A minibinder for a peptidyl-prolyl isomerase, round by round

The target was a eukaryotic peptidyl-prolyl cis-trans isomerase.

Target sequence: MALVSLSCTHGTLEIELFYKETPKTCRNFIELSKAGYYDGCIFHTLVPEYICQTGDPKGDGTGGESIYGPVFQDEISSKLSHDRKGVVSMANAGRNANSSQWFITYKPSPHLDGKHTVFGQVTESTLSVLDDMQLVKTKHDKPLKEVKIYSAEVLQDPWAKQPLPEGACIPDKPLVSGSRSGKKQCSIQ

Starting binder sequence: MREYSKEEIERRVREILETSSSDEEAIRRLMELLSELQSQEGLQYVFKVLEALNPELIEEFKRSLRKSIPDMSPEEQERRRRRQ

Here is the predicted structure of the unmutated complex.
């Protein structure tokens, strides 16, 4: 079982990860979470009754890298679909252009199947946090009051005690106004 | 399924750079190439080749990787219009 807990503005979101069907995507999410890459990220996009989107350290939709580099391949599984509230899926810039951004559905969105990698599900016990987030007023699909991930904790890690995949690096957080740059942490080749 | 060799990827990137009429066209063709690749190594190699051949374009290409809101269905678009 793979499980991540996000401490957010409106409460804890627990996400169960489908690591057997989408191992590369789940490994990326877990390693970025463990490294604090998502700490302080906002849900920069909130479309009531559709989706909320996050995972960009720049906070404007233009940022984020993966542990594999600027992009990594889709992991489309016939066993996984955008069929309910709380589906966790990768945002992308087209086929095989995933990085660090992801979204959560508020309703079934079957038109996204085959186009976005479904890799997790918000647990039933924390689904109500999504309802509370949805009440935040928005302008141009951006929350007027910040909805923030304060920290991410990996509660169950299928790759515990394993080194990063060969060739992988923890990406630096991009610069934001008044911030400093970091350094990448990479695997031994 | 077809696996591209490093030589094939390099040839494709050179062709895109040599035959595109604009940076915008080159970027669209690079995105298409990414969509055709079957491995993470292939994806990484595109960026490696591009950095060697046209480092200025690689930065514009990375910026073009903006992750927009997932496309809404026609039904969702109609629902938003009714809400104003």
């Amino acid at each position: 079982m793979a499980l991540v807990s996000l401490s957010c503005t409106h409460g804890t979101l627990e996400i169960e990860l489908f690591y057997k069907e989408t191992p590369k995507t789940c490994r990326n999410f877990i390693e970025l979470s463990k490294a604090g890459y998502y700490d302080g990220c906002i849900f920069h996009t909130l479309v009531p009754e559709y989706i909320c989107q996050t995972g960009d350290p720049k906070g404007d939709g233009t940022g984020g890298e993966s542990i594999y580099g600027p992009v990594f391949q889709d992991e489309i599984s016939s066993k996984l679909s955008h069929d309910r509230k709380g589906v966790v899926s990768m945002a992308n810039a087209g086929r095989n252009a995933n990085s660090s951004q992801w979204f959560i559905t508020y309703k079934p969105s079957p038109h996204l199947d085959g186009k976005h990698t479904v890799f997790g599900q918000v647990t039933e016990s924390t689904l109500s946090v999504l309802d509370d987030m949805q009440l935040v007023k928005t302008k141009h699909d951006k929350p007027l009051k910040e909805v923030k991930i304060y920290s991410a904790e990996v509660l169950q890690d299928p790759w515990a005690k394993q080194p990063l995949p060969e060739g992988a690096c923890i990406p630096d957080k991009p610069l934001v106004s008044g911030s400093r740059s970091g350094k990448k942490q990479c695997s031994i080749q | 399924m077809r696996e591209y060799s490093k030589e094939e990827i390099e040839r494709r990137v050179r062709e895109i750079l040599e035959t595109s009429s604009s940076d915008e066209e080159a970027i669209r063709r690079l995105m298409e190439l990414l969509s055709e690749l079957q491995s993470q190594e292939g994806l990484q190699y595109v960026f490696k080749v591009l950095e060697a051949l046209n480092p200025e374009l690689i930065e514009e290409f990375k910026r073009s990787l903006r992750k927009s809101i997932p496309d809404m269905s026609p039904e969702e678009q109609e629902r938003r219009r009714r809400r104003q």

All structures here were modeled rather than measured, so every effect on binding is a prediction.

The first round put glutamine in place of the binder's Arg66, a residue of the fourth helix that hydrogen-bonded to the backbone of the target's Asp60 and lay against its Thr62. The variant was predicted to bind about as tightly as the starting design, which remained the current lead. Glutamine kept the contact with Thr62 but gave up the hydrogen bond, suggesting that neither that bond nor the positive charge contributed much.

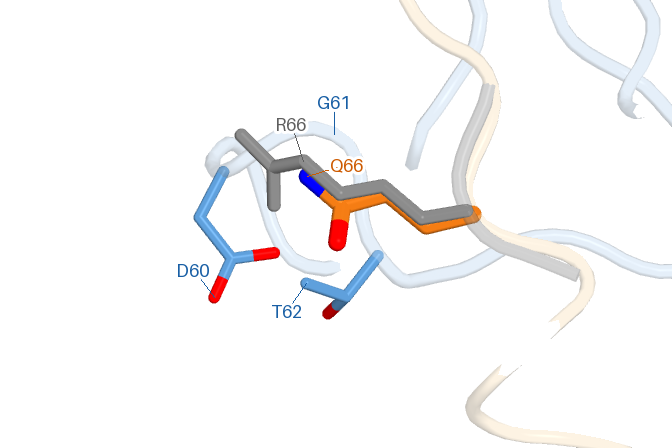
Glutamine in place of binder Arg66 near target Asp60, Gly61 and Thr62, with the old side chain in gray, the new one in orange and target residues in blue. In every panel, a dashed line is a polar contact in that particular model; the text goes by what most predictions agree on, which may be fewer bonds.

The next substitution was tyrosine in place of Arg80, in the binder's fifth helix, where the arginine formed a salt bridge with the target's Asp141. Predicted binding went up, and the variant became the current lead. Tyrosine hydrogen-bonded to Asp141 and packed against both it and the target's Val47. Nearby, binder Glu76 gained hydrogen bonds to target Ser109 and His111, while binder Arg79 bonded to the backbone of target Glu49 and no longer sat close to the like charge of target Lys107. A ring tipped with a hydroxyl can serve a greasy neighbor and a carboxylate at once, which may have seated the whole helix better.

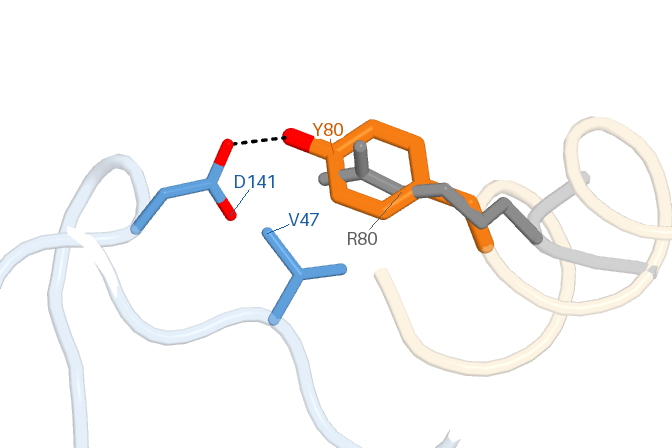
Tyrosine in place of binder Arg80, with target Val47 and Asp141.

Arginine was then tried in place of Lys62, which reached from the binder's fourth helix to pair with the target's Glu65 and rest on the target's Pro70. In comparison to the current lead, the model showed no change in affinity, and lysine stayed. Arginine only grazed those two residues. Since the salt bridge could lapse without apparent cost, it was probably a minor one, as ion pairs exposed to water often are.

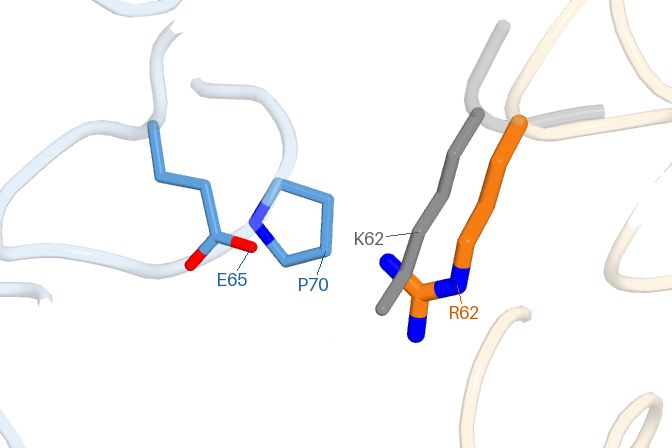
Arginine in place of binder Lys62, with target Glu65 and Pro70.

In the fourth round, aspartate went in place of Met31, a residue of the binder's second helix that packed against the target's Ala93. Computed binding was worse than that of the current lead, and the substitution was dropped. Aspartate found no lasting partner, and binder Leu34 and Leu65 both lost touch with target Val71. A short, charged side chain probably could not maintain the nonpolar cluster that methionine had helped to fill.

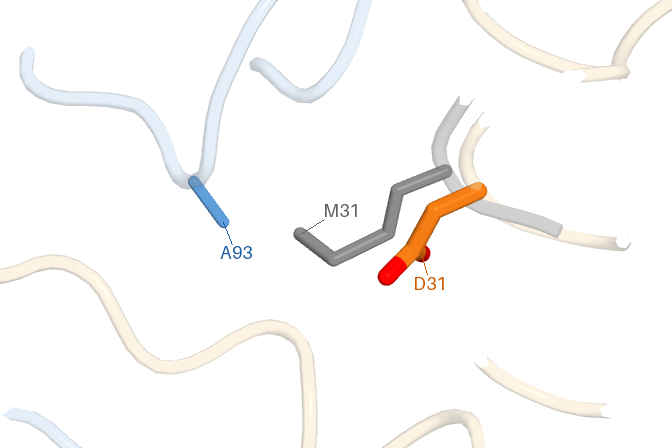
Aspartate in place of binder Met31, with target Ala93.

Leucine was next placed at Asp71, in the loop between the binder's fourth and fifth helices. The backbone of this aspartate hydrogen-bonded to the target's Tyr50 and His111. The complex was predicted to form far less readily, so aspartate was retained. Leucine packed against target Ile51, but those bonds disappeared, as did the hold of binder Ser73 on His111. Because leucine offers the same backbone groups, the likely cause was a change in how the loop lay, perhaps as the greasy side chain sought cover.

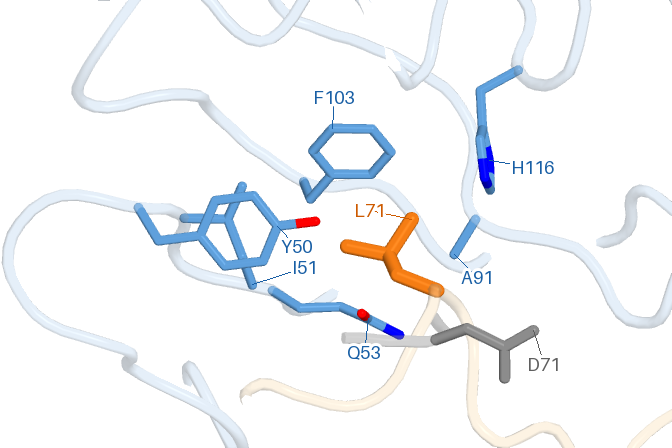
Leucine in place of binder Asp71, with the earlier binder superimposed, among target residues including Tyr50, Ile51, Phe103 and His116.

The sixth round put alanine in place of Arg11, which sat in the binder's first helix and had no steady contact with the target. This variant was expected to bind about as tightly as the current lead and was not carried forward. Alanine made no steady contact either. It suits a helix well, so the exchange presumably disturbed neither the fold nor the interface.

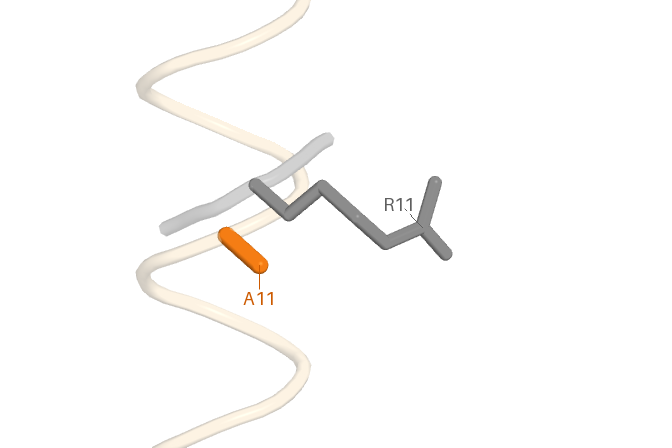
Alanine in place of binder Arg11, with no target residue close enough to be drawn.

Asparagine was then tested in place of the binder's Arg66, which in the current lead simply lay against the target's Thr62. Predicted binding stayed flat, and arginine remained. The shorter amide merely brushed target Gly61, Thr62, Asn92 and Ala93. As with glutamine, the result suggested that this position required neither length nor charge.

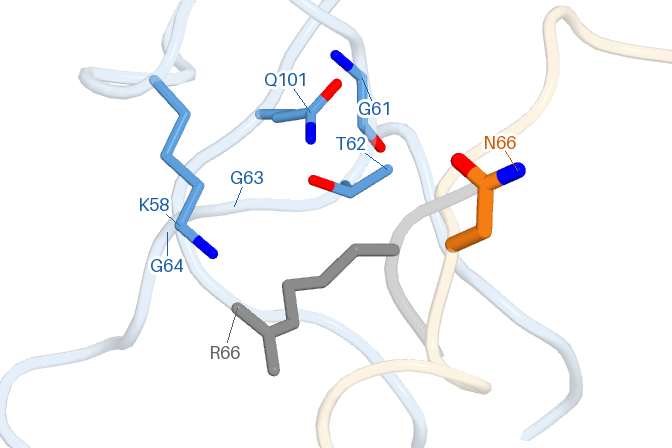
Asparagine in place of binder Arg66, with target residues including Gly61, Thr62, Gly63 and Gln101.

The eighth round put lysine in place of the binder's Pro70. This loop residue nestled among the target's Ile51, Phe103, Leu112 and His116, and its backbone hydrogen-bonded to target Tyr50. Relative to the current lead, the variant showed a large loss of predicted affinity and was set aside. Lysine made only glancing contact with His116, and the bond to Tyr50 was gone. Binder Ser68 and Ile69 found new contacts, but these evidently did not compensate. A long, charged chain is a poor occupant for a largely nonpolar pocket, and it also lacks the ring that restrains proline's backbone.

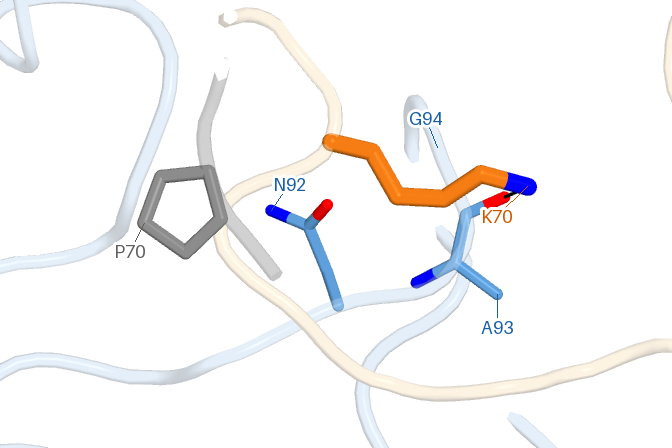
Lysine in place of binder Pro70, with the earlier binder superimposed, near target Asn92, Ala93 and Gly94.

Isoleucine followed in place of the same binder Pro70, with its pocket contacts and its bond to the target's Tyr50. Modeled binding was far worse than that of the current lead, and proline was kept. Isoleucine did pack against target Phe103 and Leu112, as well as Gln53 and Ala91, but it lost Ile51, His116 and the bond to Tyr50. Nonpolar character alone was therefore insufficient. Taken together, the two substitutions suggested that the pocket favored proline's compact ring and the backbone geometry it imposes.

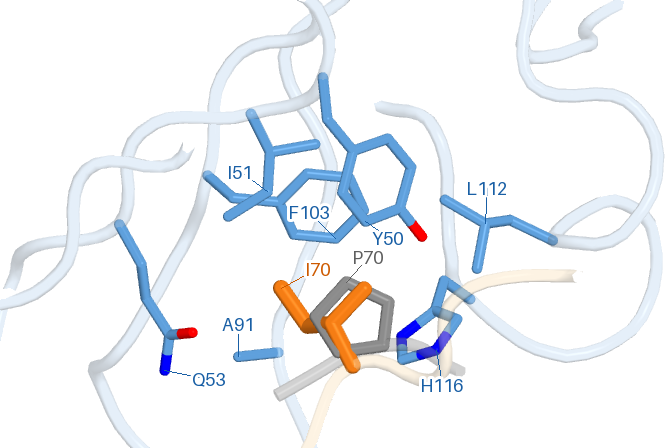
Isoleucine in place of binder Pro70, with target residues including Tyr50, Ile51, Phe103, Leu112 and His116.

The tenth round introduced glutamine in place of Leu43, which packed from the binder's third helix against the target's Val71, Phe72, Gln73 and Asn96. The complex was computed to form less readily, leaving the current lead unchanged. Glutamine hydrogen-bonded to the backbone of target Tyr68 and Val71, but the binder shifted on the target, and the backbones of binder Leu34 and Leu37 lost their bonds to Asn96. Leucine's nonpolar fit had probably kept this part of the binder in register, a role the new polar contacts did not fill.

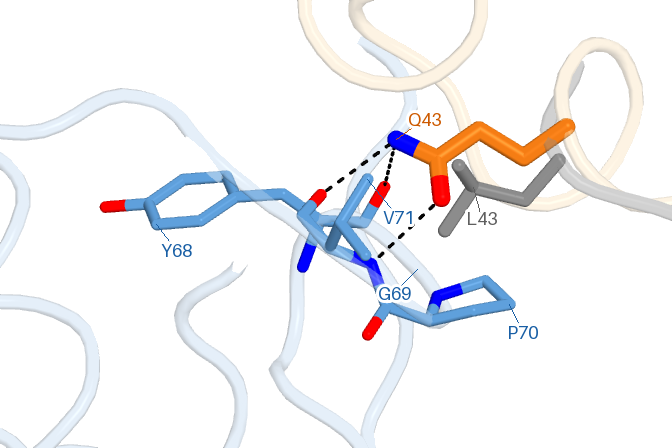
Glutamine in place of binder Leu43, with the earlier binder superimposed, beside target Tyr68, Gly69, Pro70 and Val71.

Aspartate was then placed at Gln40, in the same binder helix. The glutamine packed against the target's Tyr68 and Phe72 and hydrogen-bonded with its Val71 and Gln73. The variant was predicted to bind about as tightly as the current lead, and glutamine stayed. Aspartate formed a salt bridge with target Lys24 and remained in contact with Phe72 and Gln73, while binder Gln44 took over the bond to the backbone of Val71. One set of polar contacts seemed to have been traded for another of similar worth.

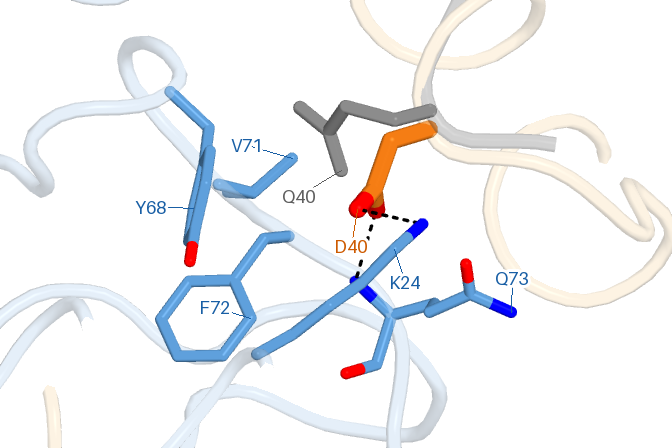
Aspartate in place of binder Gln40, with target Lys24, Tyr68, Val71, Phe72 and Gln73.

The twelfth round put asparagine in place of the binder's Gln44, whose side chain hydrogen-bonded to the backbone of the target's Tyr68. Binding went up in the model, and this variant, which also carried Tyr80, became the current lead. Asparagine made the same bond, and a few neighboring contacts were lost, so the contacts did not explain the gain. Possibly the shorter amide gave up less freedom of motion in making that bond.

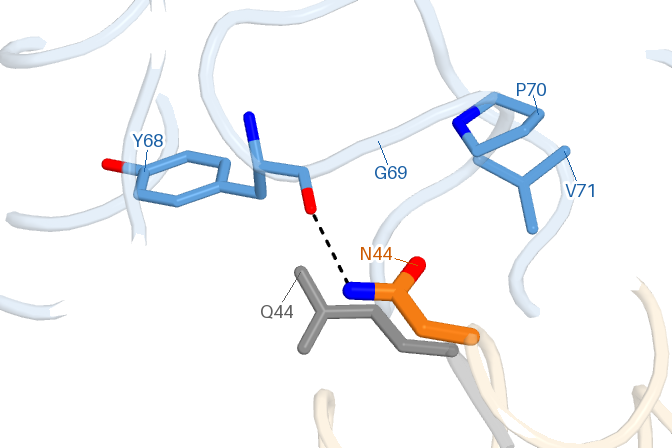
Asparagine in place of binder Gln44, with target Tyr68, Gly69, Pro70 and Val71.

Isoleucine was next tried in place of Glu76, in the binder's fifth helix. The glutamate lay against the target's Tyr50 and hydrogen-bonded to its Ser109 and His111. Compared with the current lead, the variant showed a loss of predicted affinity and was discarded. Isoleucine still touched Tyr50 but could make neither hydrogen bond. Farther along the helix, binder Tyr80 stopped packing on target Asp141, and binder Arg83 lost a salt bridge with target Glu49. The carboxylate had probably helped to tether the helix, and extra packing by binder Ile69 did not make up for it.

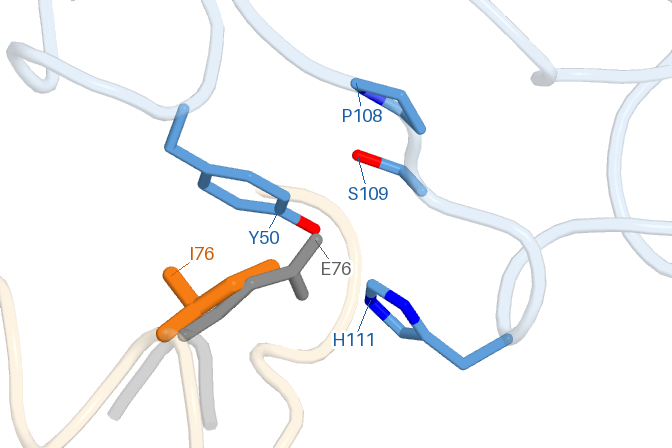
Isoleucine in place of binder Glu76, with target Tyr50, Pro108, Ser109 and His111.

The fourteenth round reversed a charge, with glutamate in place of the binder's Lys67. This loop residue packed against the target's Ala91, Asn92 and Gln101, hydrogen-bonded to its Ser99, and used its own backbone to bond with target Gln53 and Gly61. Predicted binding was better than that of the current lead, and the substitution was adopted alongside Tyr80 and Asn44. Of those contacts, glutamate kept only the bond to Gly61, and it now lay against target Thr62. Binder Arg63 also met Thr62, and binder Lys62 regained its contacts with target Glu65 and Pro70, although the loop lost packing on target Ile51. Lysine may have paid a price for burying its charge without an acidic partner, but the contacts alone did not settle the cause.

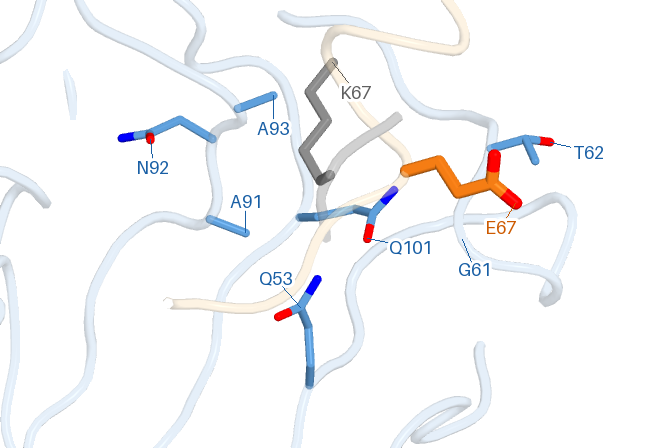
Glutamate in place of binder Lys67, with target residues including Gly61, Thr62, Ala91, Asn92 and Gln101.

Tyrosine was then put in place of the binder's Arg66. By now the arginine lay along the target's Thr62, Gly63 and Gly64, bonded to the backbone of target Gly64 and Pro70, and paired with target Glu65. The complex was expected to form as readily as before, and arginine was retained. Tyrosine covered the same stretch, kept the bond to Pro70 and added contacts with target Ser99 and Gln101, but lacked the salt bridge. With two amides and an aromatic ring each matching arginine, the position appeared tolerant, however well connected it looked.

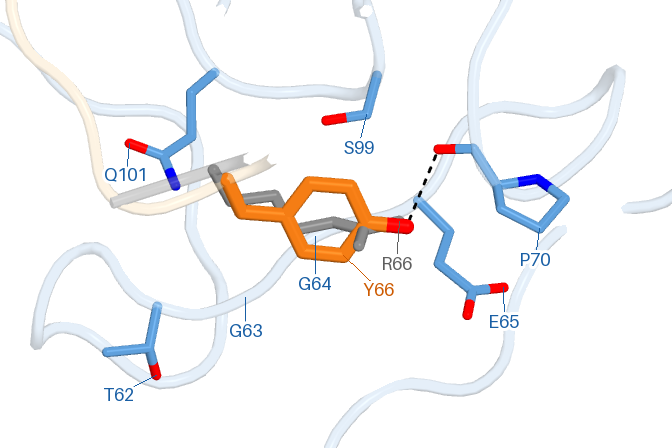
Tyrosine in place of binder Arg66, with target residues including Thr62, Gly64, Glu65, Pro70 and Gln101.

The best design overall carried asparagine in place of Gln44, glutamate in place of Lys67 and tyrosine in place of Arg80. It was predicted to bind far better than the starting design, through a confidently modeled interface.

Final binder sequence: MREYSKEEIERRVREILETSSSDEEAIRRLMELLSELQSQEGLNYVFKVLEALNPELIEEFKRSLRESIPDMSPEEQERYRRRQ

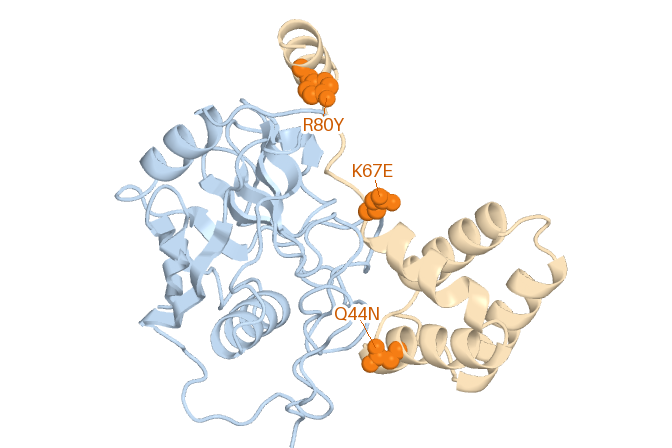
The final complex, with the target in pale blue, the binder in pale orange and the side chains that differ from the start as orange spheres.

Above all, the predictions favored a proline at binder position 70, seated against the target's Phe103, Leu112 and His116, followed by an aspartate at 71 in a loop whose backbone bonded to target Tyr50 and His111. Lysine or isoleucine at 70 and leucine at 71 were the costliest choices. On one flank, the models preferred glutamate at binder position 76 for target Ser109 and His111, and tyrosine at 80 to span target Val47 and Asp141. On the other, they preferred nonpolar side chains at binder positions 31 and 43, and a short amide at 44 for the backbone of target Tyr68. Glutamate was favored over lysine at binder position 67, while positions 11, 40, 62 and 66 tolerated the alternatives tried. The predictions argued against putting polar groups into nonpolar contacts, exchanging hydrogen-bonding residues such as Glu76 for greasy ones, and assuming that a salt bridge or a well-connected side chain must improve binding.